# Fitting a minibinder to a basic, aromatic surface

How does a small protein grip a surface that mixes positive charges with aromatic rings? Arginines and lysines need polar partners to replace the water they shed, while rings need something to lie against. This site on a bacterial DUF559 domain-containing protein poses both problems to an 83-residue minibinder.

Target: MSLRGDSLYFPYNPALVARAKILRKNMTSTERKLWFEYLRQFPLKVYRQRPIDHYIVDFFCPKLKLVIEVDGETHFIDEAQEYDRVRSEILQGYGLKILRFTNDEVLQNFSAVCTSIEENLPF

Starting binder: DKKLKVEELPESAYDEVMEAIEELREEFGPDMKVTKIEVELMPFDSPYEEWYEIDIYFEFDGEEYYHNFSSYVPKEEAERKRR

A model of the two together, with the target as the first chain:
């Protein structure tokens, strides 16, 4: 099979599909804000809660190879930090760039979040 | 949320489904086979639009694949379809 560098599809665990559907129906308030106020109208297609490898990413733009994540969970324990680091390494191994924003950044500095994402457009 | 058949979609959402299938065929080639399409009308309190979730299941080279997207349809169009 030939992947042309802009493929929509990476290997993923099929068992994640049911969970991804649940997550799309139950977005956090911050995810809903980012989606409905910005990413829904993004000039390139963005998909929500996409399974990639053993992970489900919050937002994915295939044309930019860009993953966007909003942290709704606390990360104050070492195990959560190690999980996030391994996750990032695996996704980056697929050639994906990851932008991660906190809930506070999305809620209190929304225009800067949008600018950070927009800077990835080639035009 | 309410499950629908694909043929119950308003025209613009149906067109988006067909476009998505064409894009999948271009990426995977002529041996790609759509096996199931699931459609749900989502709860959405917009006065302007209805929100549909579309899940396309397909096969290529003996493996199953999954493609999801959202479609937002003006209420006037959606209501005409349901008449």
């Amino acid at each position: 099979m030939s992947l042309r560098g802009d493929s929509l599809y990476f290997p993923y665990n099929p068992a994640l599909v049911a969970r991804a559907k649940i997550l799309r129906k139950n977005m956090t308030s911050t995810e809903r804000k980012l989606w409905f106020e910005y990413l829904r109208q993004f000039p390139l297609k963005v998909y929500r809660q996409r399974p990639i490898d053993h992970y489900i990413v919050d937002f994915f733009c295939p044309k930019l190879k860009l993953v966007i994540e909003v942290d709704g969970e606390t990360h104050f324990i070492d195990e959560a930090q190690e999980y996030d680091r391994v996750r990032s390494e695996i996704l980056q191994g697929y050639g994906l760039k990851i932008l991660r924003f906190t809930n506070d950044e999305v809620l209190q500095n929304f225009s800067a979040v949008c600018t950070s994402i927009e800077e990835n457009l080639p035009f | 949320d309410k499950k629908l058949k694909v043929e119950e979609l308003p025209e613009s959402a149906y067109d988006e489904v067909m476009e998505a299938i064409e894009e999948l065929r271009e990426e995977f080639g002529p041996d790609m086979k759509v096996t199931k399409i699931e459609v749900e009308l989502m709860p959405f309190d917009s006065p302007y639009e209805e929100w549909y979730e579309i899940d396309i299941y397909f096969e290529f080279d003996g493996e199953e694949y999954y493609h999801n997207f959202s479609s937002y349809v003006p209420k006037e169009e959606a209501e005409r379809k349901r008449r």

Every structure and binding effect here is a computational prediction, with no experimental measurement behind it. Each candidate is made from the reference, the best design so far, and compared with it. Edits always name binder residues.

## Strand 3 and the surrounding contacts

Binder Y66, on strand 3, packs against target V17 and R24, hydrogen-bonds to R24, and bonds to Y12 through backbone. Does Y66L undermine what the reference does well?

Result: Yes, predicted binding falls sharply. Leucine keeps target V17 and Y12 and adds a backbone bond to Y9, but abandons R24, which is probably the costly loss.

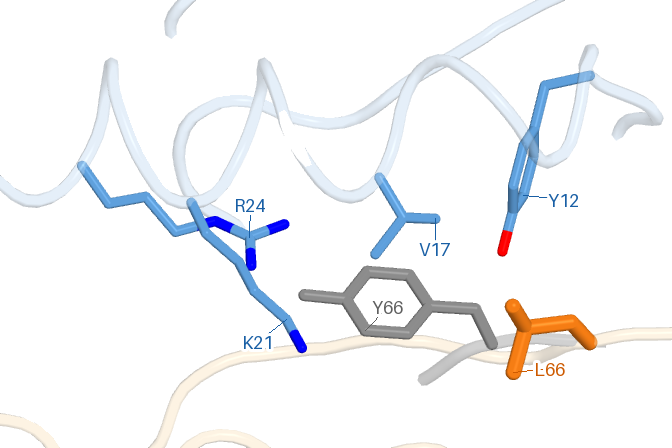
Y66L beside target Y12, V17, K21 and R24, with the old side chain gray, the new one orange and target residues blue, as in every close-up. Here and below, any dashes link polar atoms that lie close in one sampled model; the text follows the consensus of the predictions, so the two can differ.

Binder E27, in helix 1, hydrogen-bonds to target S7 and the L8 backbone; E53, on strand 2, forms salt bridges with target R24 and R48. E27Q/E53T would impair recognition: true?

Result: True, severely so in the prediction. Both new side chains merely graze the target. Removing acids from a basic site plausibly hurts, though neither edit is isolated.

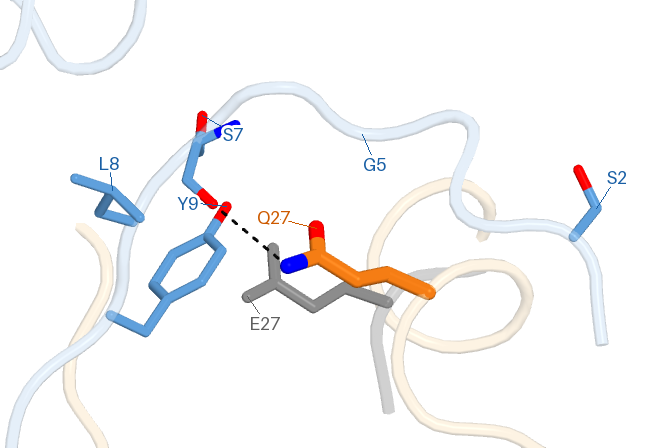
E27Q beside target S7, L8 and Y9.

Binder loop residue F44 packs against target F36, and E64, on strand 3, brushes target Y12. Would switching to F44Y/E64N improve the design?

Result: Yes, a predicted improvement, and this becomes the reference. Y44 retains target F36, while N64 packs against target Y12 and pairs backbones with it. Binder Y65 also gains target F10 and P11. A better-seated strand may explain the gain, but the edits share the credit.

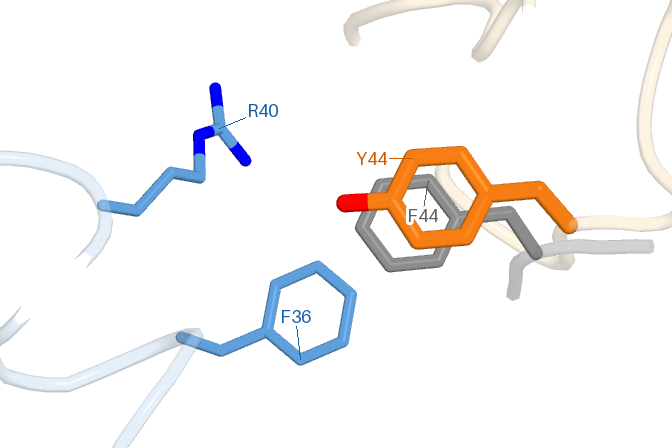
F44Y beside target F36 and R40.

## Strand 2 and its neighbours

Binder E49, on strand 2, forms a salt bridge with target R40. Which binds more tightly, E49L or the reference?

Result: The reference, by a wide predicted margin. Leucine scarcely reaches target R40 and cannot offset its charge, so the lost bridge is the likely cause.

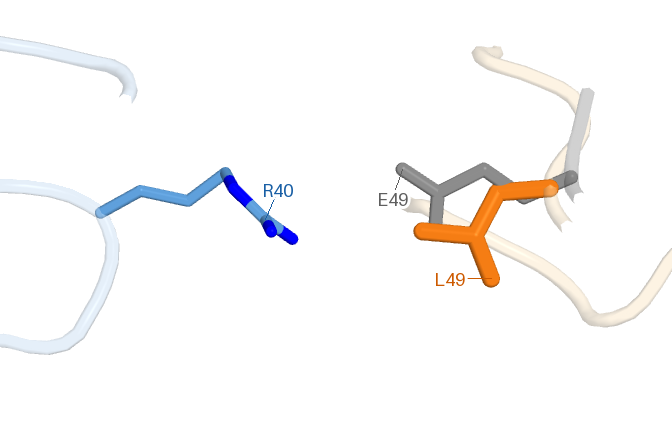
E49L beside target R40.

Binder H67, on strand 3, packs against target Y9 and Y47. If we drop H67N from the panel, do we miss a better binder?

Result: No, predicted binding declines. Asparagine keeps target Y9 and hydrogen-bonds to R50, but both it and binder F69 lose target Y47. A ring probably suits this aromatic patch better than a small amide.

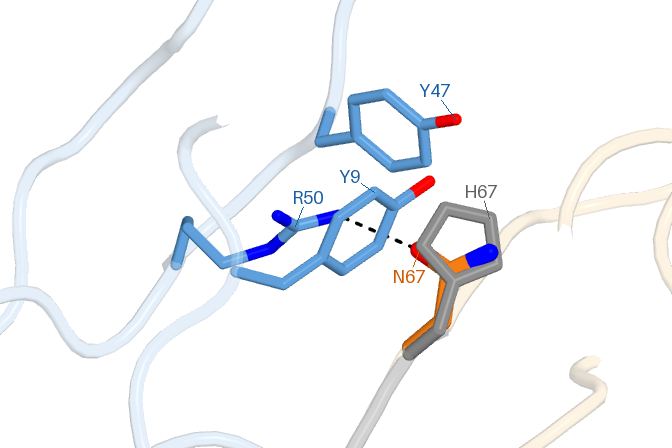
H67N beside target Y9, Y47 and R50.

On strand 2, binder E53 now pairs with target R48, and F58 packs against target Y9. What is the net effect of E53V/F58H?

Result: A large predicted loss. No reliable bound arrangement emerges, so there are no new contacts to read. Losing the acid, making the ring more polar, or both could be responsible.

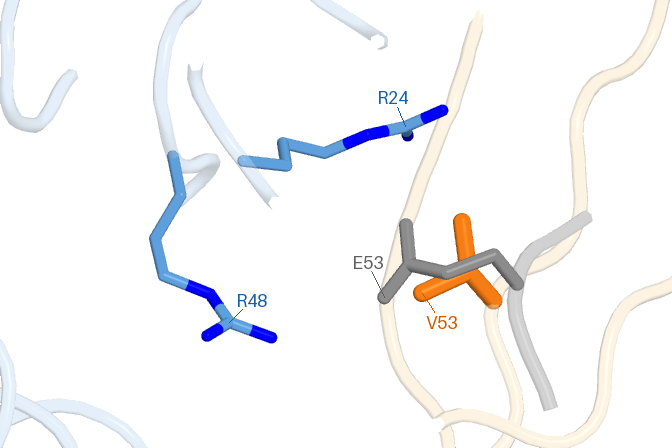
E53V beside target R24 and R48.

## Helix 1 and the face of the sheet

In this reference, binder E27 only skims target S2, L3 and Y9. Does E27F undermine the interface?

Result: Yes, modelled binding weakens. Phenylalanine packs against target D6, L8 and Y9, but binder N64 and Y57 lose target Y12. The bulky ring may buy local contact at the expense of the sheet's fit.

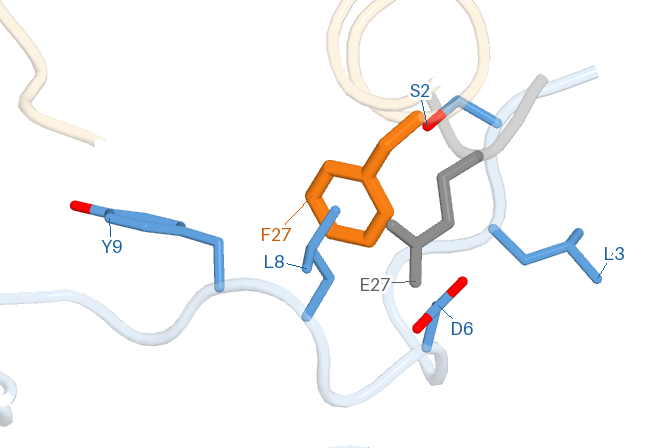
E27F beside target D6, L8 and Y9.

Binder D55, on strand 2, packs against target K21 and forms salt bridges with K21 and R24. True or false: D55E would impair recognition?

Result: True, predicted recognition suffers greatly. Glutamate still touches target K21 but bridges only to R24, and binder N68 loses its hydrogen bond to that arginine. The charge is unchanged, so the extra methylene probably misplaces the carboxylate.

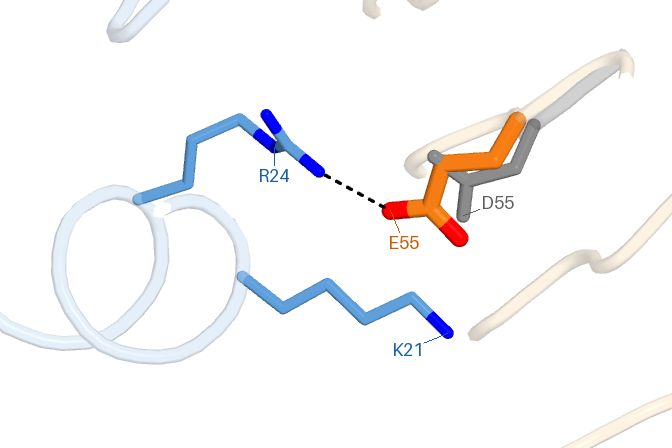
D55E beside target K21 and R24.

On strand 3, binder E63 rests against target P11, while Y66 packs against target Y12, V17 and R24 and hydrogen-bonds to R24. Would E63R/Y66Q be an upgrade?

Result: No, it is predicted to be a lateral move, and the reference stays. R63 finds no lasting partner. Q66 keeps target V17 and the hydrogen bond to R24, which may be why glutamine is tolerated here where leucine is not.

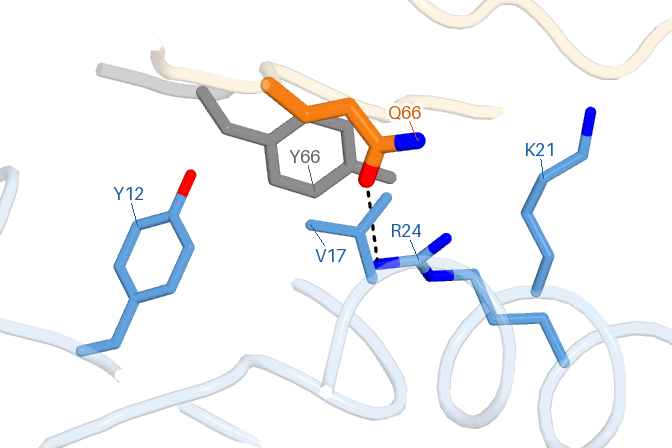
Y66Q beside target Y12, V17, K21 and R24.

Near Y66, binder N68 also packs against and hydrogen-bonds to target R24. Compare Y66W/N68T with the reference: which binds more tightly?

Result: Neither; they look equivalent in the prediction. Tryptophan spreads across target V17, A20, K21, R24 and P51. Threonine touches R24 without the hydrogen bond, and binder D55 loses its bridge to that arginine. Added packing may simply balance lost polar contacts.

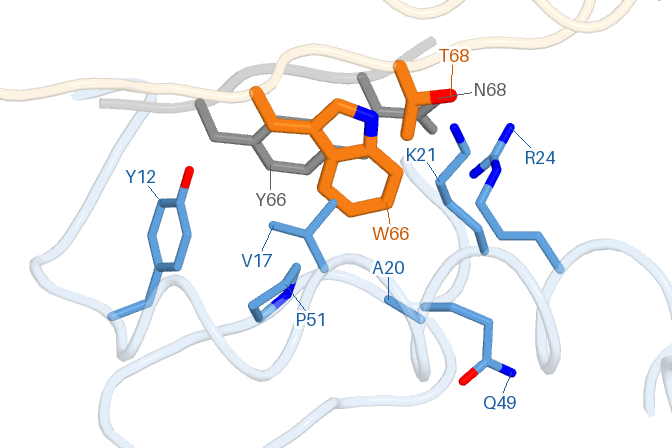
Y66W/N68T beside target Y12, V17, A20, K21, R24 and P51.

## The rim and the target's N-terminal loop

Binder W51, on strand 2, makes only glancing contact with target R24, F36 and R48. Would leaving out W51Q mean missing a better binder?

Result: Yes, it is predicted to bind better and becomes the reference, retaining F44Y/E64N. Glutamine only brushes target F36 and R48, so local contacts do not explain the gain. Farther away, binder E27 and F28 engage target R4, while D55 loses its bridge to target R24.

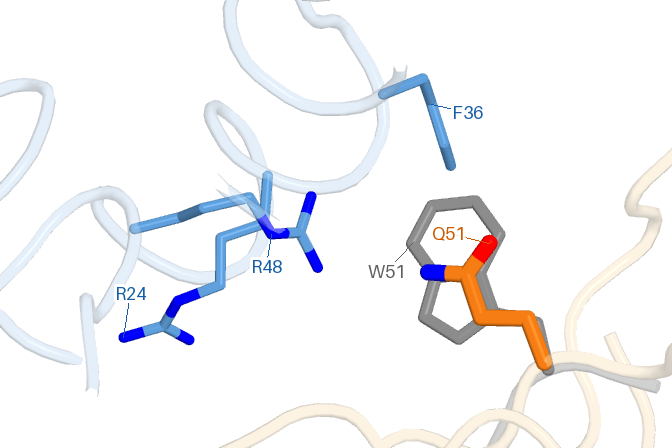
W51Q beside target R24, F36 and R48.

Binder E27 now packs against target R4 and Y9, hydrogen-bonds to S7 and makes a backbone bond with R4. What does E27D do to binding overall?

Result: No net effect is predicted. The shorter aspartate only grazes target R4, G5 and Y9, suggesting that those close contacts contribute little, at least while the negative charge remains.

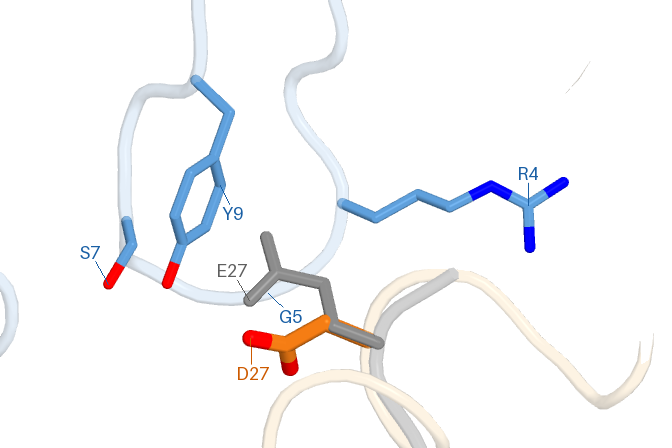
E27D beside target R4, G5, S7 and Y9.

Like E27, binder F60 on strand 2 lies against target R4. Does E27R/F60I undermine the reference?

Result: Yes, predicted binding drops. R27 forms a salt bridge with target D6, but I60 holds no steady contact. Reversing a charge near target R4 or removing the ring could each outweigh the new bridge.

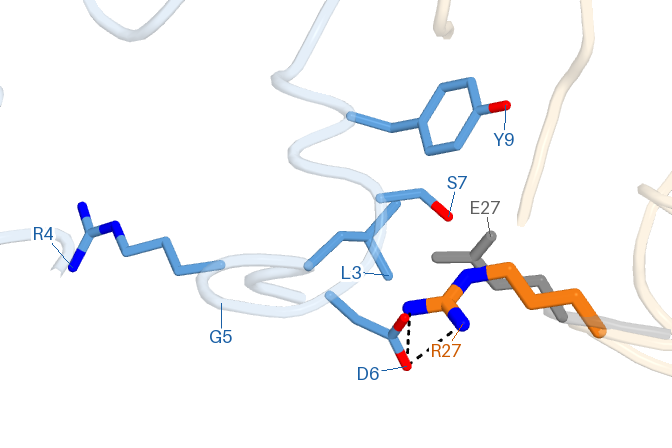
E27R beside target R4, D6, S7 and Y9.

## Charge pairs and the strand edge

Binder E53 pairs with target R48, and Y65, on strand 3, lies across target Y9, F10 and P11. E53T/Y65L would impair recognition: true?

Result: True, and the predicted loss is large. The binder shifts position, T53 touches target R24 in place of R48, and L65 keeps only target P11. Lost charge pairing and lost aromatic packing may both contribute.

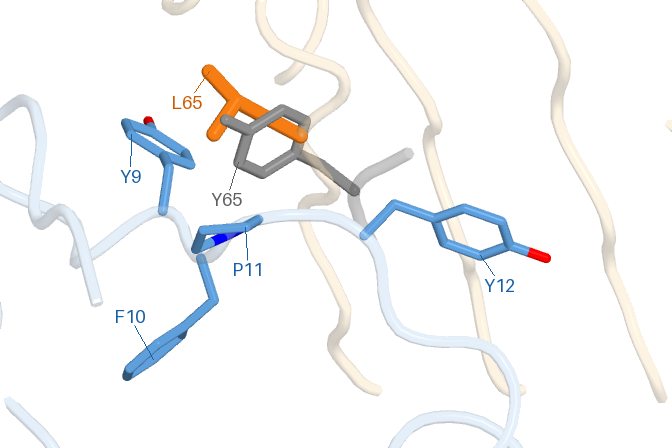
Y65L beside target Y9, F10, P11 and Y12.

Return to binder E49 and its salt bridge with target R40. Would E49V improve on the reference?

Result: No, it is a major predicted setback, with no dependable model of the complex. Together with leucine, this suggests that a hydrophobic side chain cannot stand in for the acid.

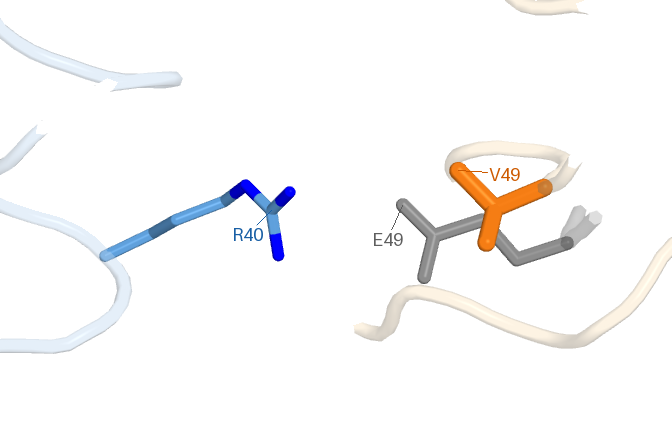
E49V beside target R40.

Binder N64 hydrogen-bonds to target Y12, backbone to backbone. Which holds the target more tightly, N64K or the reference?

Result: Neither, as modelled. Lysine keeps the same bond, presumably because main-chain pairing asks little of the side chain.

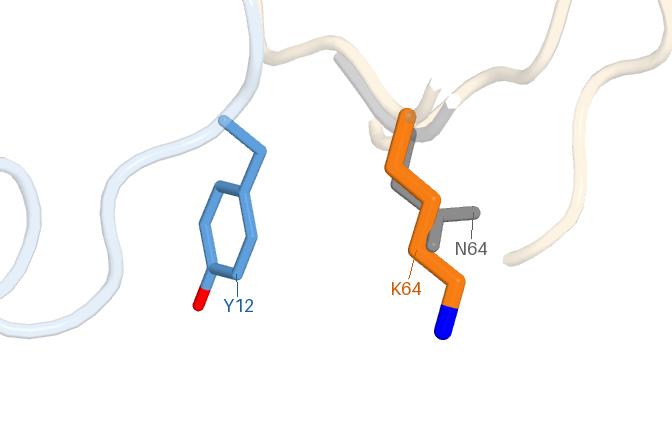
N64K beside target Y12.

Binder E23, in helix 1, forms a salt bridge with target K45. If we set E23K aside, do we miss a better binder?

Result: No, predicted binding is about the same. Lysine has no stable target contact, so this bridge appears dispensable, perhaps because water competes well for both charges.

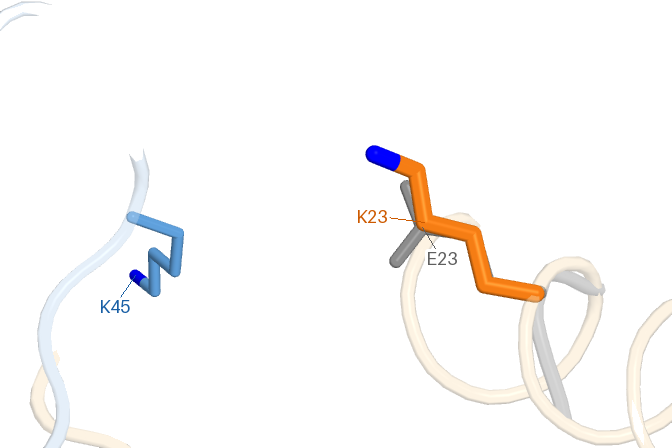
E23K beside target K45.

## What this target wants

The best design carries F44Y/W51Q/E64N. It is predicted to bind far better than the start, and its interface is modelled with confidence.

Final binder: DKKLKVEELPESAYDEVMEAIEELREEFGPDMKVTKIEVELMPYDSPYEEQYEIDIYFEFDGENYYHNFSSYVPKEEAERKRR

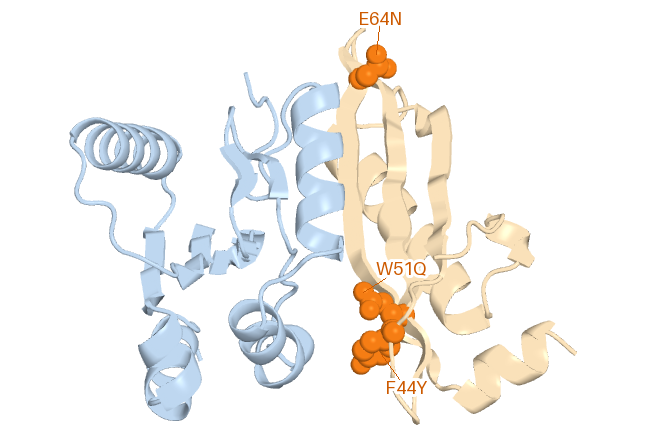
The whole final complex, with the target pale blue, the binder pale orange and the side chains that differ from the start as orange spheres.

The predictions favor well-placed acids on binder strand 2. E49, opposite target R40, is the clearest case, and position 55 prefers aspartate to glutamate. E53, opposite target R48, also looks important: every candidate lacking it fares much worse, although each carries a second edit.

Along strand 3, they favor backbone pairing with target Y12, a ring at 67 against target Y9 and Y47, and probably Y65 over target Y9, F10 and P11. Position 66 appears to need a side chain that engages target R24, by hydrogen bond or broad packing. Elsewhere, they favor glutamine over tryptophan at 51 and an acid at 27. Y44 comes in alongside N64, and in the final model it packs against target F36 and hydrogen-bonds to R40. Positions 23 and 64 tolerate lysine.

The changes to avoid, by these predictions, are replacing the strand 2 acids with uncharged side chains, lengthening D55, and introducing leucine at 66, asparagine at 67 or phenylalanine at 27.